Nanobody variants against a bacterial tail assembly chaperone

The nanobody covers a mostly helical surface of a bacterial tail assembly chaperone, where two helical stretches and the loop between them present a mix of hydrophobic and charged side chains.

Target sequence: MGITIKPSDLKYKYPKGVVSRDVPKFSGKPDRAPFDRDDLYEILPMLAKVMDELGRDDGSTLHLIEDLMNRDLPRSIVAREEVFDFLVGCTREIIEEQ

Starting nanobody sequence: EVQLVESGGGLVQPGGSLRLSCAASGFKSKGLFMSWVRQAPGKGLEWIGRIVYGYGTDYNPSLESLVTISRDNSKNTLYLQMNSLRAEDTATYYCARALLGGLYDDPIKALDVWGQGTTVTVSS

Here is the predicted structure of the unmutated complex.
Amino acid sequence: MGITIKPSDLKYKYPKGVVSRDVPKFSGKPDRAPFDRDDLYEILPMLAKVMDELGRDDGSTLHLIEDLMNRDLPRSIVAREEVFDFLVGCTREIIEEQ
Amino acid sequence: EVQLVESGGGLVQPGGSLRLSCAASGFKSKGLFMSWVRQAPGKGLEWIGRIVYGYGTDYNPSLESLVTISRDNSKNTLYLQMNSLRAEDTATYYCARALLGGLYDDPIKALDVWGQGTTVTVSS
């Protein structure tokens, strides 16, 4: 809830959605709506929530979550709440291995 | 040190089934992205699929109906169940690990720890 992520903090460049600019697509707890992996304003709130859940605010954790989202998130995981759970769980496992 | 050791290969008749095992050791965590790969004689590497600890499996679409990947976390052991085996399934089967990446780029290229392989021969 407390972390603010700007587009300039991100490792990857994401398109802005056609429908909405400069406004997050959701607030609060991730819901069951489909997650748009190609919309900056859906991605920013997701990343902020994952970082908050991990209790992290560092750039390397942020970029690790981006790597998971862009390179390993299965296409069968579509709902925002499922994406959130995947990113949190996988990031914890990778940090523990390191 | 991180090690992967495959076992369970051998000679099997067409139509038969076989379960391969992969014992993993030396990982600090659960070994998040574990894969099976095979190489038929004279052919290139073919990615079979992977298991993501805690979330499920992703398969090569051409093999999805023929194989099942599973894991026993208490034994840190990965399994490949193969059914209705045919001569073209004759290959050396490897288990391998990626720490991060690979599903959408080249899942074989992302694999950084490999076992030595176990050979399956499907013949009458």
């Amino acid at each position: 809830m407390g972390i603010t992520i700007k587009p300039s903090d991100l490792k990857y460049k994401y398109p802005k959605g056609v429908v909405s600019r400069d406004v997050p697509k959701f607030s609060g707890k991730p819901d069951r709506a489909p997650f748009d992996r190609d919309d900056l304003y859906e991605i920013l709130p997701m990343l902020a929530k994952v970082m908050d859940e991990l209790g992290r605010d560092d750039g390397s954790t942020l970029h690790l979550i981006e790597d998971l989202m862009n390179r390993d998130l299965p296409r069968s995981i579509v709902a925002r709440e499922e994406v959130f759970d995947f990113l949190v769980g996988c990031t914890r496992e990778i940090i523990e291995e390191q | 040190e991180v090690q992967l050791v495959e076992s369970g290969g051998g000679l099997v008749q067409p139509g038969g089934s076989l379960r391969l095992s992969c014992a993993a050791s030396g990982f600090k965590s659960k070994g998040l992205f574990m894969s099976w790969v095979r190489q038929a004689p004279g052919k290139g590497l073919e990615w079979i699929g992977r298991i993501v600890y805690g979330y499920g499996t992703d398969y090569n679409p051409s093999l999805e109906s023929l194989v099942t990947i599973s894991r026993d976390n208490s034994k840190n052991t990965l399994y490949l169940q193969m059914n209705s085996l045919r001569a073209e399934d004759t290959a050396t089967y490897y288990c391998a690990r990626a720490l991060l990446g690979g599903l959408y780029d080249d899942p074989i290229k992302a694999l950084d720890v490999w076992g030595q392989g176990t050979t399956v021969t499907v013949s009458s």

All structures and outcomes here come from computation, and none from an experiment. Residues are numbered sequentially along each chain, not by an antibody scheme. Each design is made from and compared with the running best, initially the starting nanobody.

1. Is binding impaired by K30W? Yes, it is predicted to be impaired. The binder's Lys30, in CDR1, only grazes the target's Glu93, and with tryptophan the nanobody has no reliable placement. A bulky ring may suit this acidic spot poorly, though so slight a contact explains little.

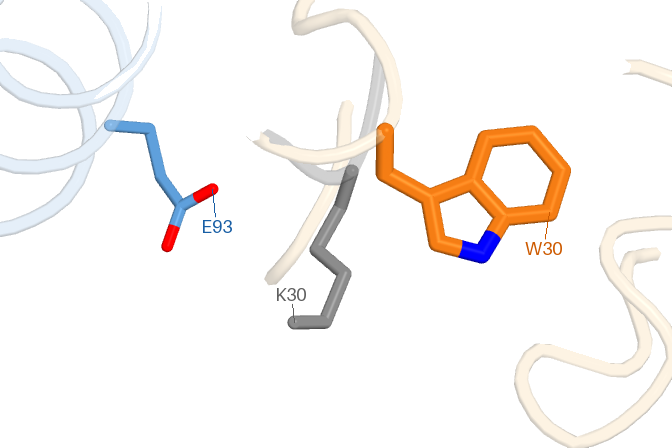
K30W laid onto the earlier pose beside target Glu93, with the old side chain gray, the new one orange and the target blue. Here and below, any dashes link polar atoms that lie close in one sampled model; the text counts only contacts that most of the models share.

2. G101H+G102H would impair recognition of the target: true? True, predicted recognition is severely impaired. In CDR3, the backbone of Gly101 hydrogen-bonds to target Asp72, while Gly102 brushes target Arg71 and Asp72. The double mutant cannot be placed with confidence. Crowding is plausible, but this design cannot separate the two mutations.

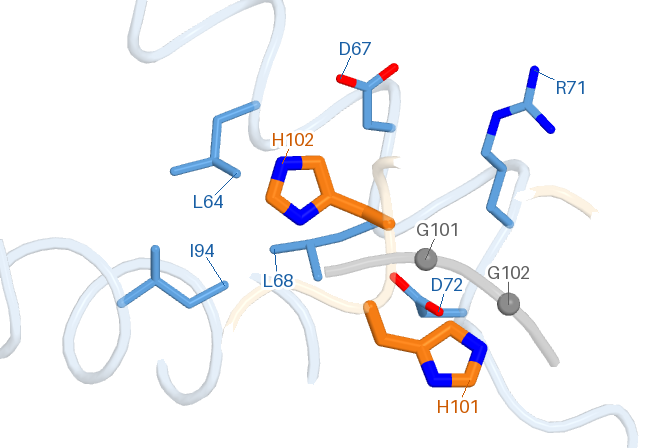
G101H+G102H with target Leu64, Asp67, Leu68, Arg71, Asp72 and Ile94.

3. Will G101A let the binder engage the target more strongly? No, far less strongly, by prediction. Binder Gly101 bonds to target Asp72 through its backbone, and adding just a methyl group leaves the complex uncertain. The loop probably needs glycine's small size or its unusual backbone angles.

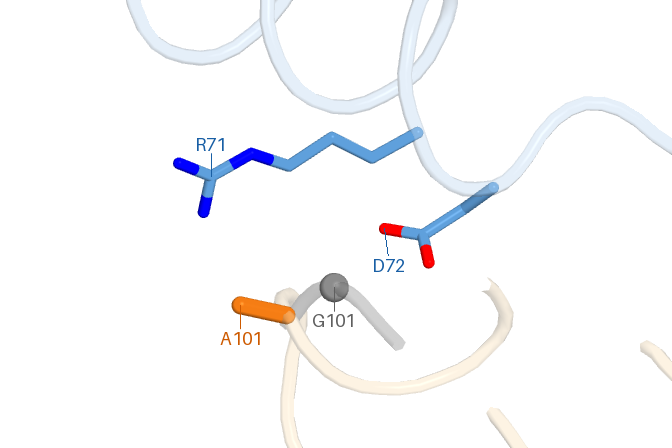
G101A beside target Arg71 and Asp72.

4. What happens to affinity when Y104Q is introduced? Predicted affinity falls. Tyr104 in CDR3 lies against target Arg71, Asp72, Leu73 and Arg75, hydrogen-bonding to the backbone of the last two. Glutamine yields no dependable pose. It can still form hydrogen bonds, but presumably lacks the ring's reach and broad packing face.

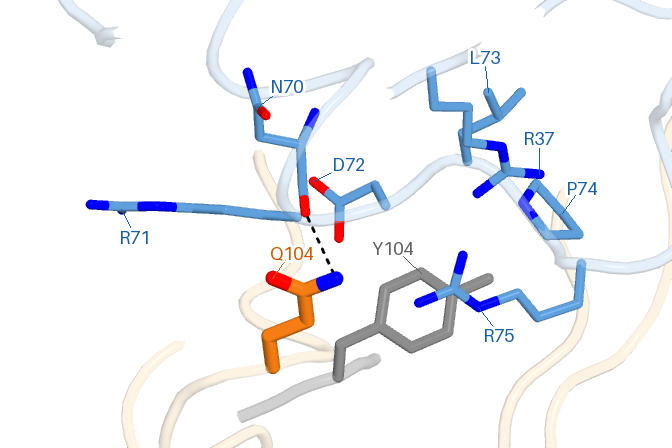
Y104Q with target Arg37 and the stretch from Asn70 to Arg75.

5. Is binding impaired by K30N? Not at all; predicted binding is enhanced, and K30N enters the running best. Where lysine hardly meets target Glu93, asparagine rests against it and hydrogen-bonds through both side chain and backbone. Binder Lys28 also gains a bond to the backbone of target Gln98. The short amide seems to let CDR1 settle closer.

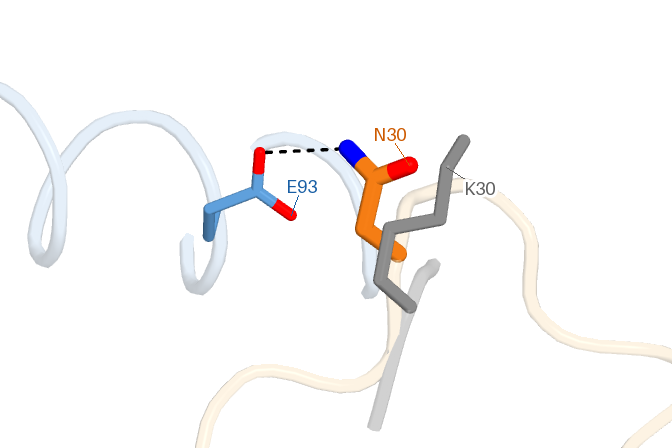
K30N beside target Glu93.

6. Is it true that D58L would impair recognition? Yes, modelled recognition suffers greatly. Asp58 in CDR2 makes only glancing contact with target Pro74, yet with leucine no convincing complex emerges. That contact does not explain so large a loss.

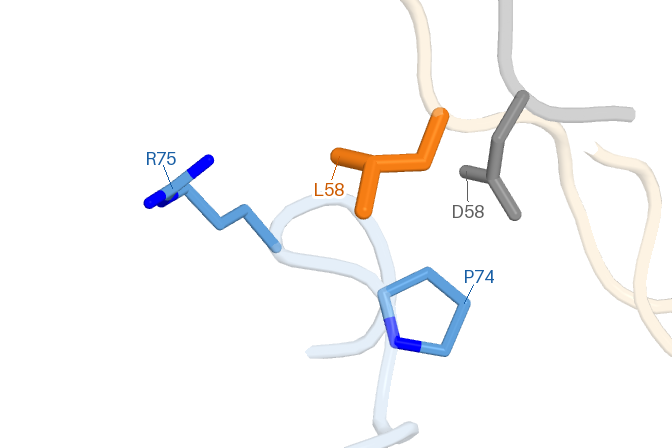
D58L near target Pro74 and Arg75.

7. Will R97E let the binder engage the target more strongly? No, it is expected to engage far less strongly. The binder's Arg97, in CDR3, forms a salt bridge with the target's Glu97, and after the charge reversal the pose is in doubt. Two neighboring carboxylates would probably repel each other.

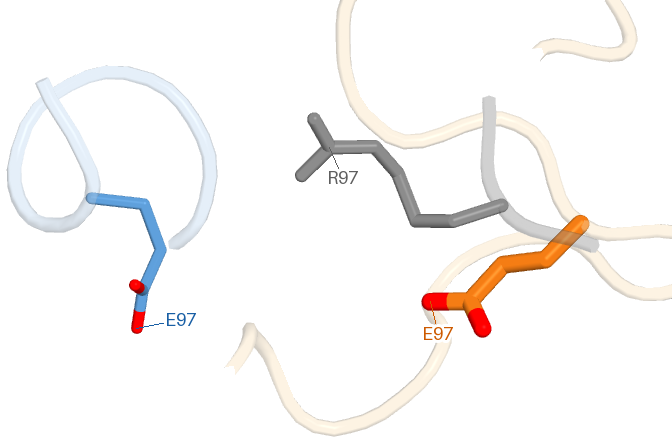
The binder's R97E beside the target's Glu97.

8. What happens to affinity with L100F? Computed affinity falls. Leu100 in CDR3 sits against target Asp67 and Leu68, whereas phenylalanine meets target Leu64 and Ile94 instead. The ring finds hydrophobic partners, but the smaller, branched leucine apparently fits this helical surface better.

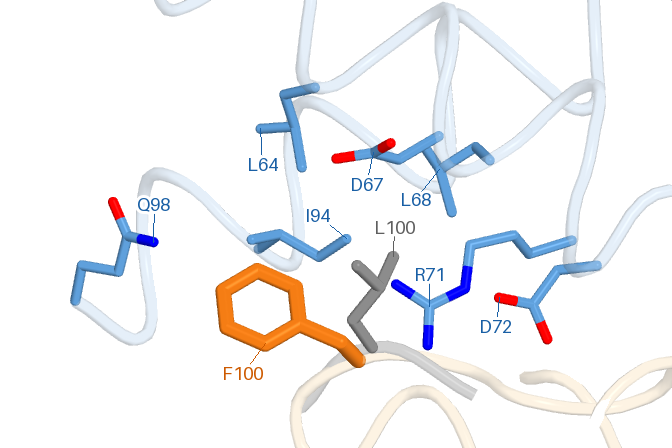
L100F among target residues including Leu64, Asp67, Leu68 and Ile94.

9. Is binding impaired by Y104R? Yes, heavily so in the prediction. Binder Tyr104 packs and hydrogen-bonds along the target loop as before, and here also shares a backbone bond with target Arg71. The arginine variant has no trustworthy placement. Besides removing the ring, it may bring an unwelcome positive charge near target Arg71 and Arg75.

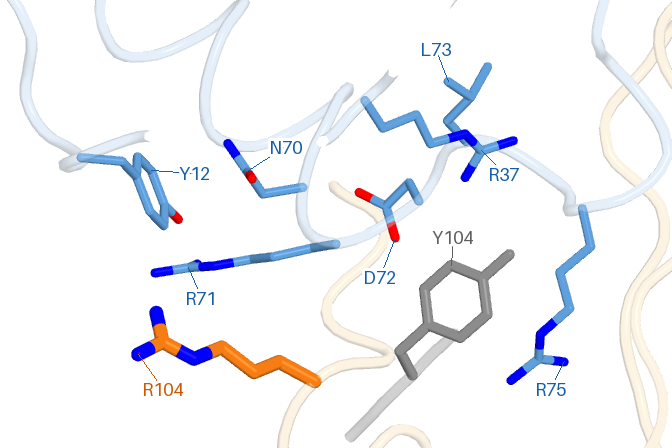
Y104R among target residues including Arg37, Arg71, Leu73 and Arg75.

10. S29R+Y55F would impair recognition: true? Not true; predicted recognition improves, and both mutations join the running best. In CDR1, Arg29 replaces serine's hydrogen bond to target Glu93 with salt bridges to Glu93 and Glu96, keeping its backbone bond to target Glu97. In CDR2, Phe55 gives up tyrosine's bonds to the backbone of target Asp85 and Phe86, still rests on both and on Cys90, and adds Gly89. Elsewhere, binder Asn30 loses its backbone bond to Glu93, and binder Arg97 and Leu99 lose their contacts with target Glu97. The new charge pairing may outweigh these losses, but neither mutation is tested alone.

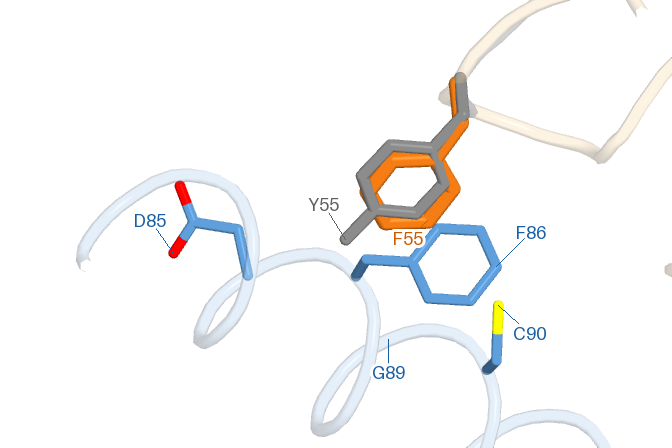
Y55F with target Asp85, Phe86, Gly89 and Cys90.

11. Will F33L let the binder engage the target more strongly? No, modelled engagement is much weaker. Phe33 in CDR1 presses against target Leu68 and Asp72, while the leucine variant cannot be positioned reliably. Leucine is hydrophobic too, so the ring's size and flat shape probably matter.

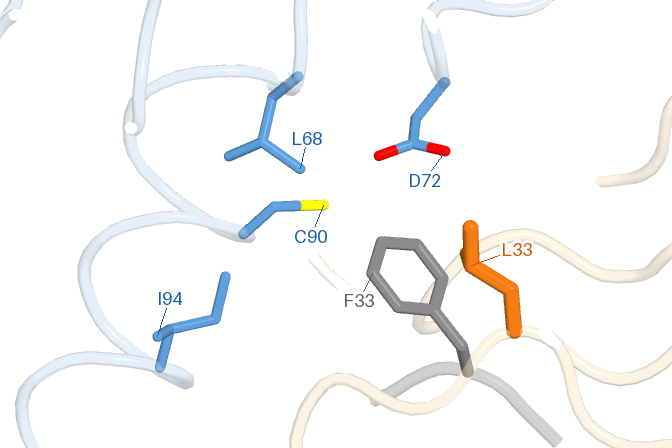
F33L with target Leu68, Asp72, Cys90 and Ile94.

12. What happens to affinity when K109R is introduced? Predicted affinity holds about steady, and the running best keeps lysine. Neither side chain at this CDR3 position makes a lasting contact with the target, so a swap that preserves the charge plausibly changes little.

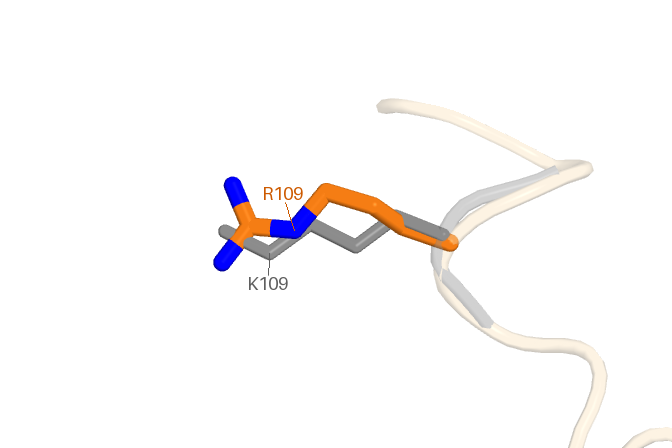
K109R, with no target residue near enough to be drawn.

13. Is binding impaired by F55I+Y104E? Yes, computed binding is greatly impaired. The binder loses one ring from the target helix around Phe86 and another from the target loop around Leu73, and its placement becomes uncertain. Lost packing at either site could be responsible.

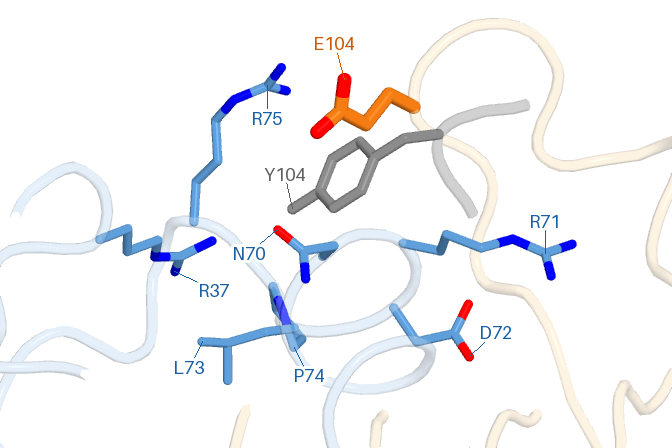
Y104E with target Arg37 and the stretch from Asn70 to Arg75.

14. Is it true that L103R would impair recognition? True, predicted recognition drops sharply. Leu103 in CDR3 makes backbone hydrogen bonds to target Arg71 and Asp72 and leans on Asp72 and Pro74. Arginine gives no clear binding arrangement, perhaps because a long, charged chain fits poorly beside the proline.

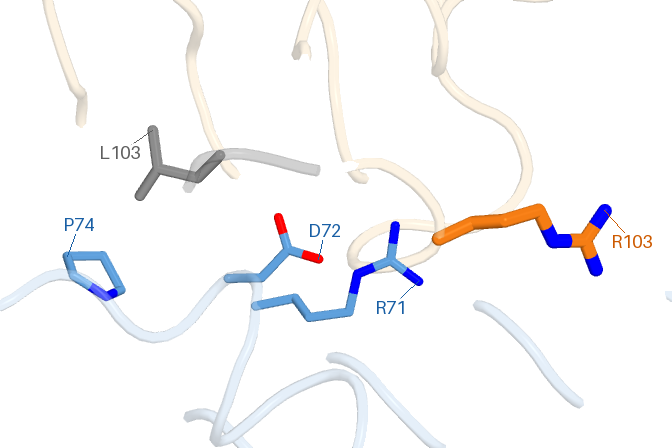
L103R laid onto the earlier pose, with target Arg71, Asp72 and Pro74.

15. Will F55I alone let the binder engage the target more strongly? No, far less strongly in the prediction. Binder Phe55 covers target Asp85, Phe86, Gly89 and Cys90, and isoleucine leaves the pose unresolved. A flat ring likely lies over the helix at Gly89 better than a branched chain. This mutation could suffice for the loss in design 13, leaving the effect of Y104E unknown.

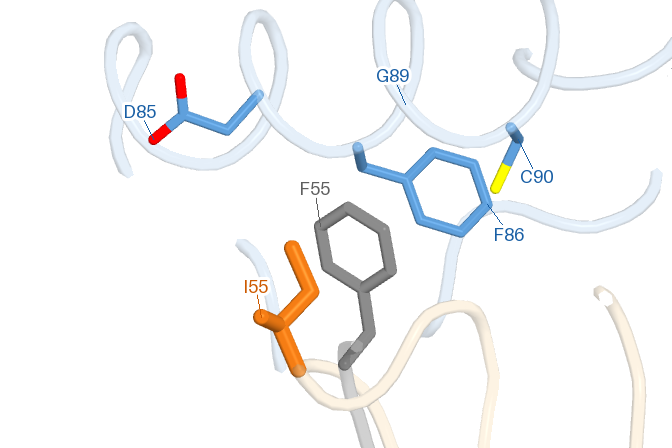
F55I with target Asp85, Phe86, Gly89 and Cys90.

16. What happens to affinity with G102F? Modelled affinity falls. In the running best, binder Gly102 has a backbone hydrogen bond to target Asp72. Phenylalanine keeps it and adds packing against target Arg71, so these contacts do not account for the decline.

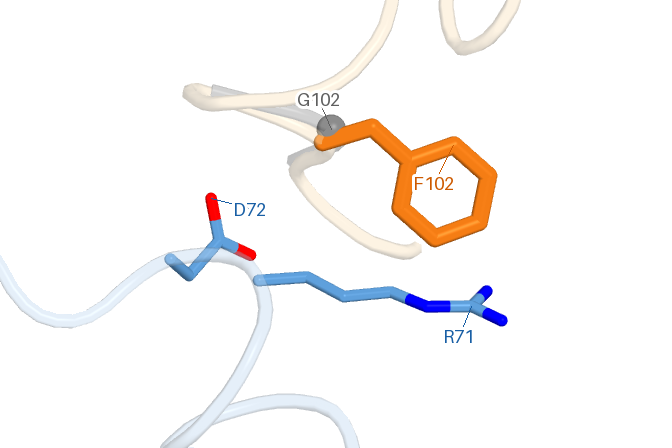
G102F beside target Arg71 and Asp72.

17. Is binding impaired by G102E? No, it is predicted to be enhanced, and G102E is carried into the running best. Glutamate keeps the backbone bond to target Asp72, lies along target Arg71 and forms a salt bridge with it. Since phenylalanine also touches Arg71, charge is the likely advantage. Binder Phe27 and Leu99 gain contact with target Glu97, and binder Leu100 with target Asp67. Meanwhile, binder Leu103 loses its backbone bond to Asp72, and binder Tyr104 loses its backbone bond with Arg71 and its packing against Asp72.

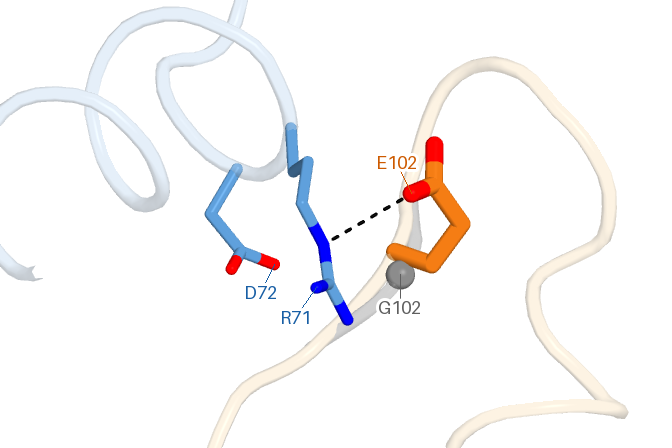
G102E beside target Arg71 and Asp72.

18. L103Y would impair recognition: true? True, a large impairment is predicted. Binder Leu103 shares a backbone bond with target Arg71 and rests on target Pro74, whereas tyrosine produces no credible pose. Together with L103R, this suggests little room for a longer or more polar side chain.

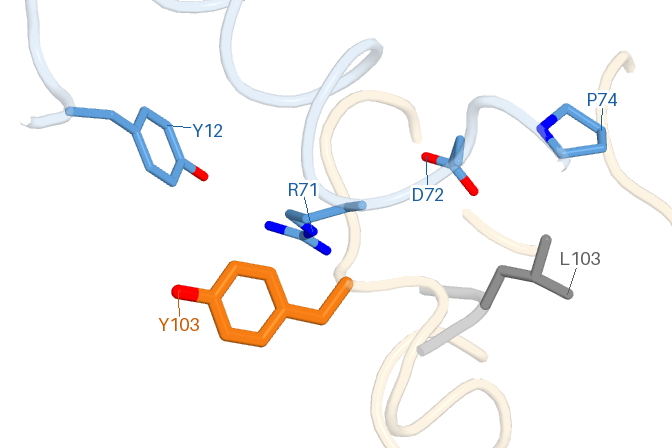
L103Y laid onto the earlier pose, with target Tyr12, Arg71, Asp72 and Pro74.

19. Will Y53I+L99R let the binder engage the target more strongly? No, it is expected to engage much less strongly. Tyr53 in CDR2 contacts target Glu93, and Leu99 in CDR3 contacts target Glu97. With both replaced, the complex is poorly defined, even though arginine might seem a natural partner for glutamate. Either mutation, or both, could be the cause.

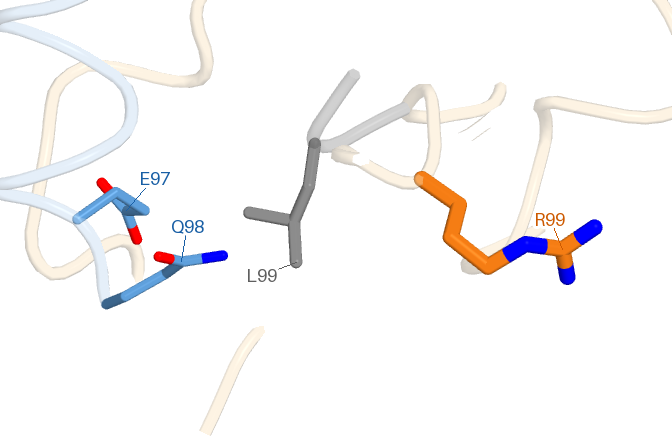
L99R laid onto the earlier pose, with target Glu97 and Gln98.

The overall best is design 17, which carries S29R+K30N+Y55F+G102E. Its interface is modelled with confidence, and it is predicted to bind far better than the starting nanobody.

Final sequence: EVQLVESGGGLVQPGGSLRLSCAASGFKRNGLFMSWVRQAPGKGLEWIGRIVYGFGTDYNPSLESLVTISRDNSKNTLYLQMNSLRAEDTATYYCARALLGELYDDPIKALDVWGQGTTVTVSS

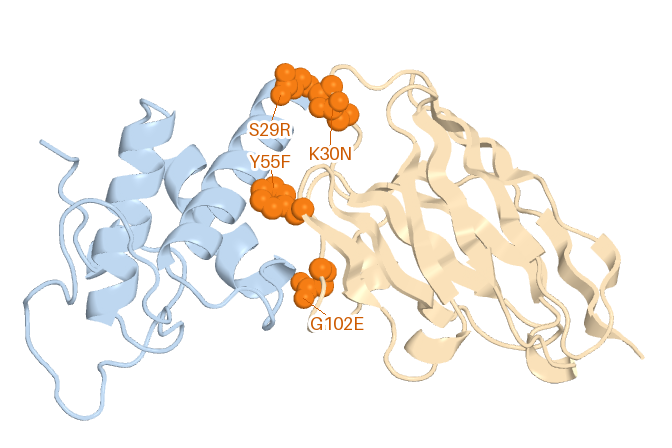
The whole final complex, with the target pale blue, the binder pale orange and the side chains that differ from the start as orange spheres.

What does this target want from a binder? Along its acidic Glu93, Glu96 and Glu97, the predictions favor a CDR1 with a short hydrogen-bonding side chain, Asn30, and a positive one, Arg29, although the latter is tested only together with Phe55. Opposite the target's Arg71, they favor a negative charge, Glu102.

They also favor three aromatic rings on the binder: Phe33 against target Leu68 and Asp72, Phe55 over the target helix from Asp85 to Cys90, and Tyr104 along the target loop, where it bonds to the backbone of Leu73 and Arg75. Close to target Asp72, CDR3 does best with glycine at 101 and leucines at 100 and 103.

The predictions disfavor removing those rings, adding a side chain at binder position 101, placing large aromatics at 30, 100, 102 or 103, and putting arginine at 103 or 104. They likewise argue against an acid at binder position 97 and, for unclear reasons, leucine in place of the binder's Asp58.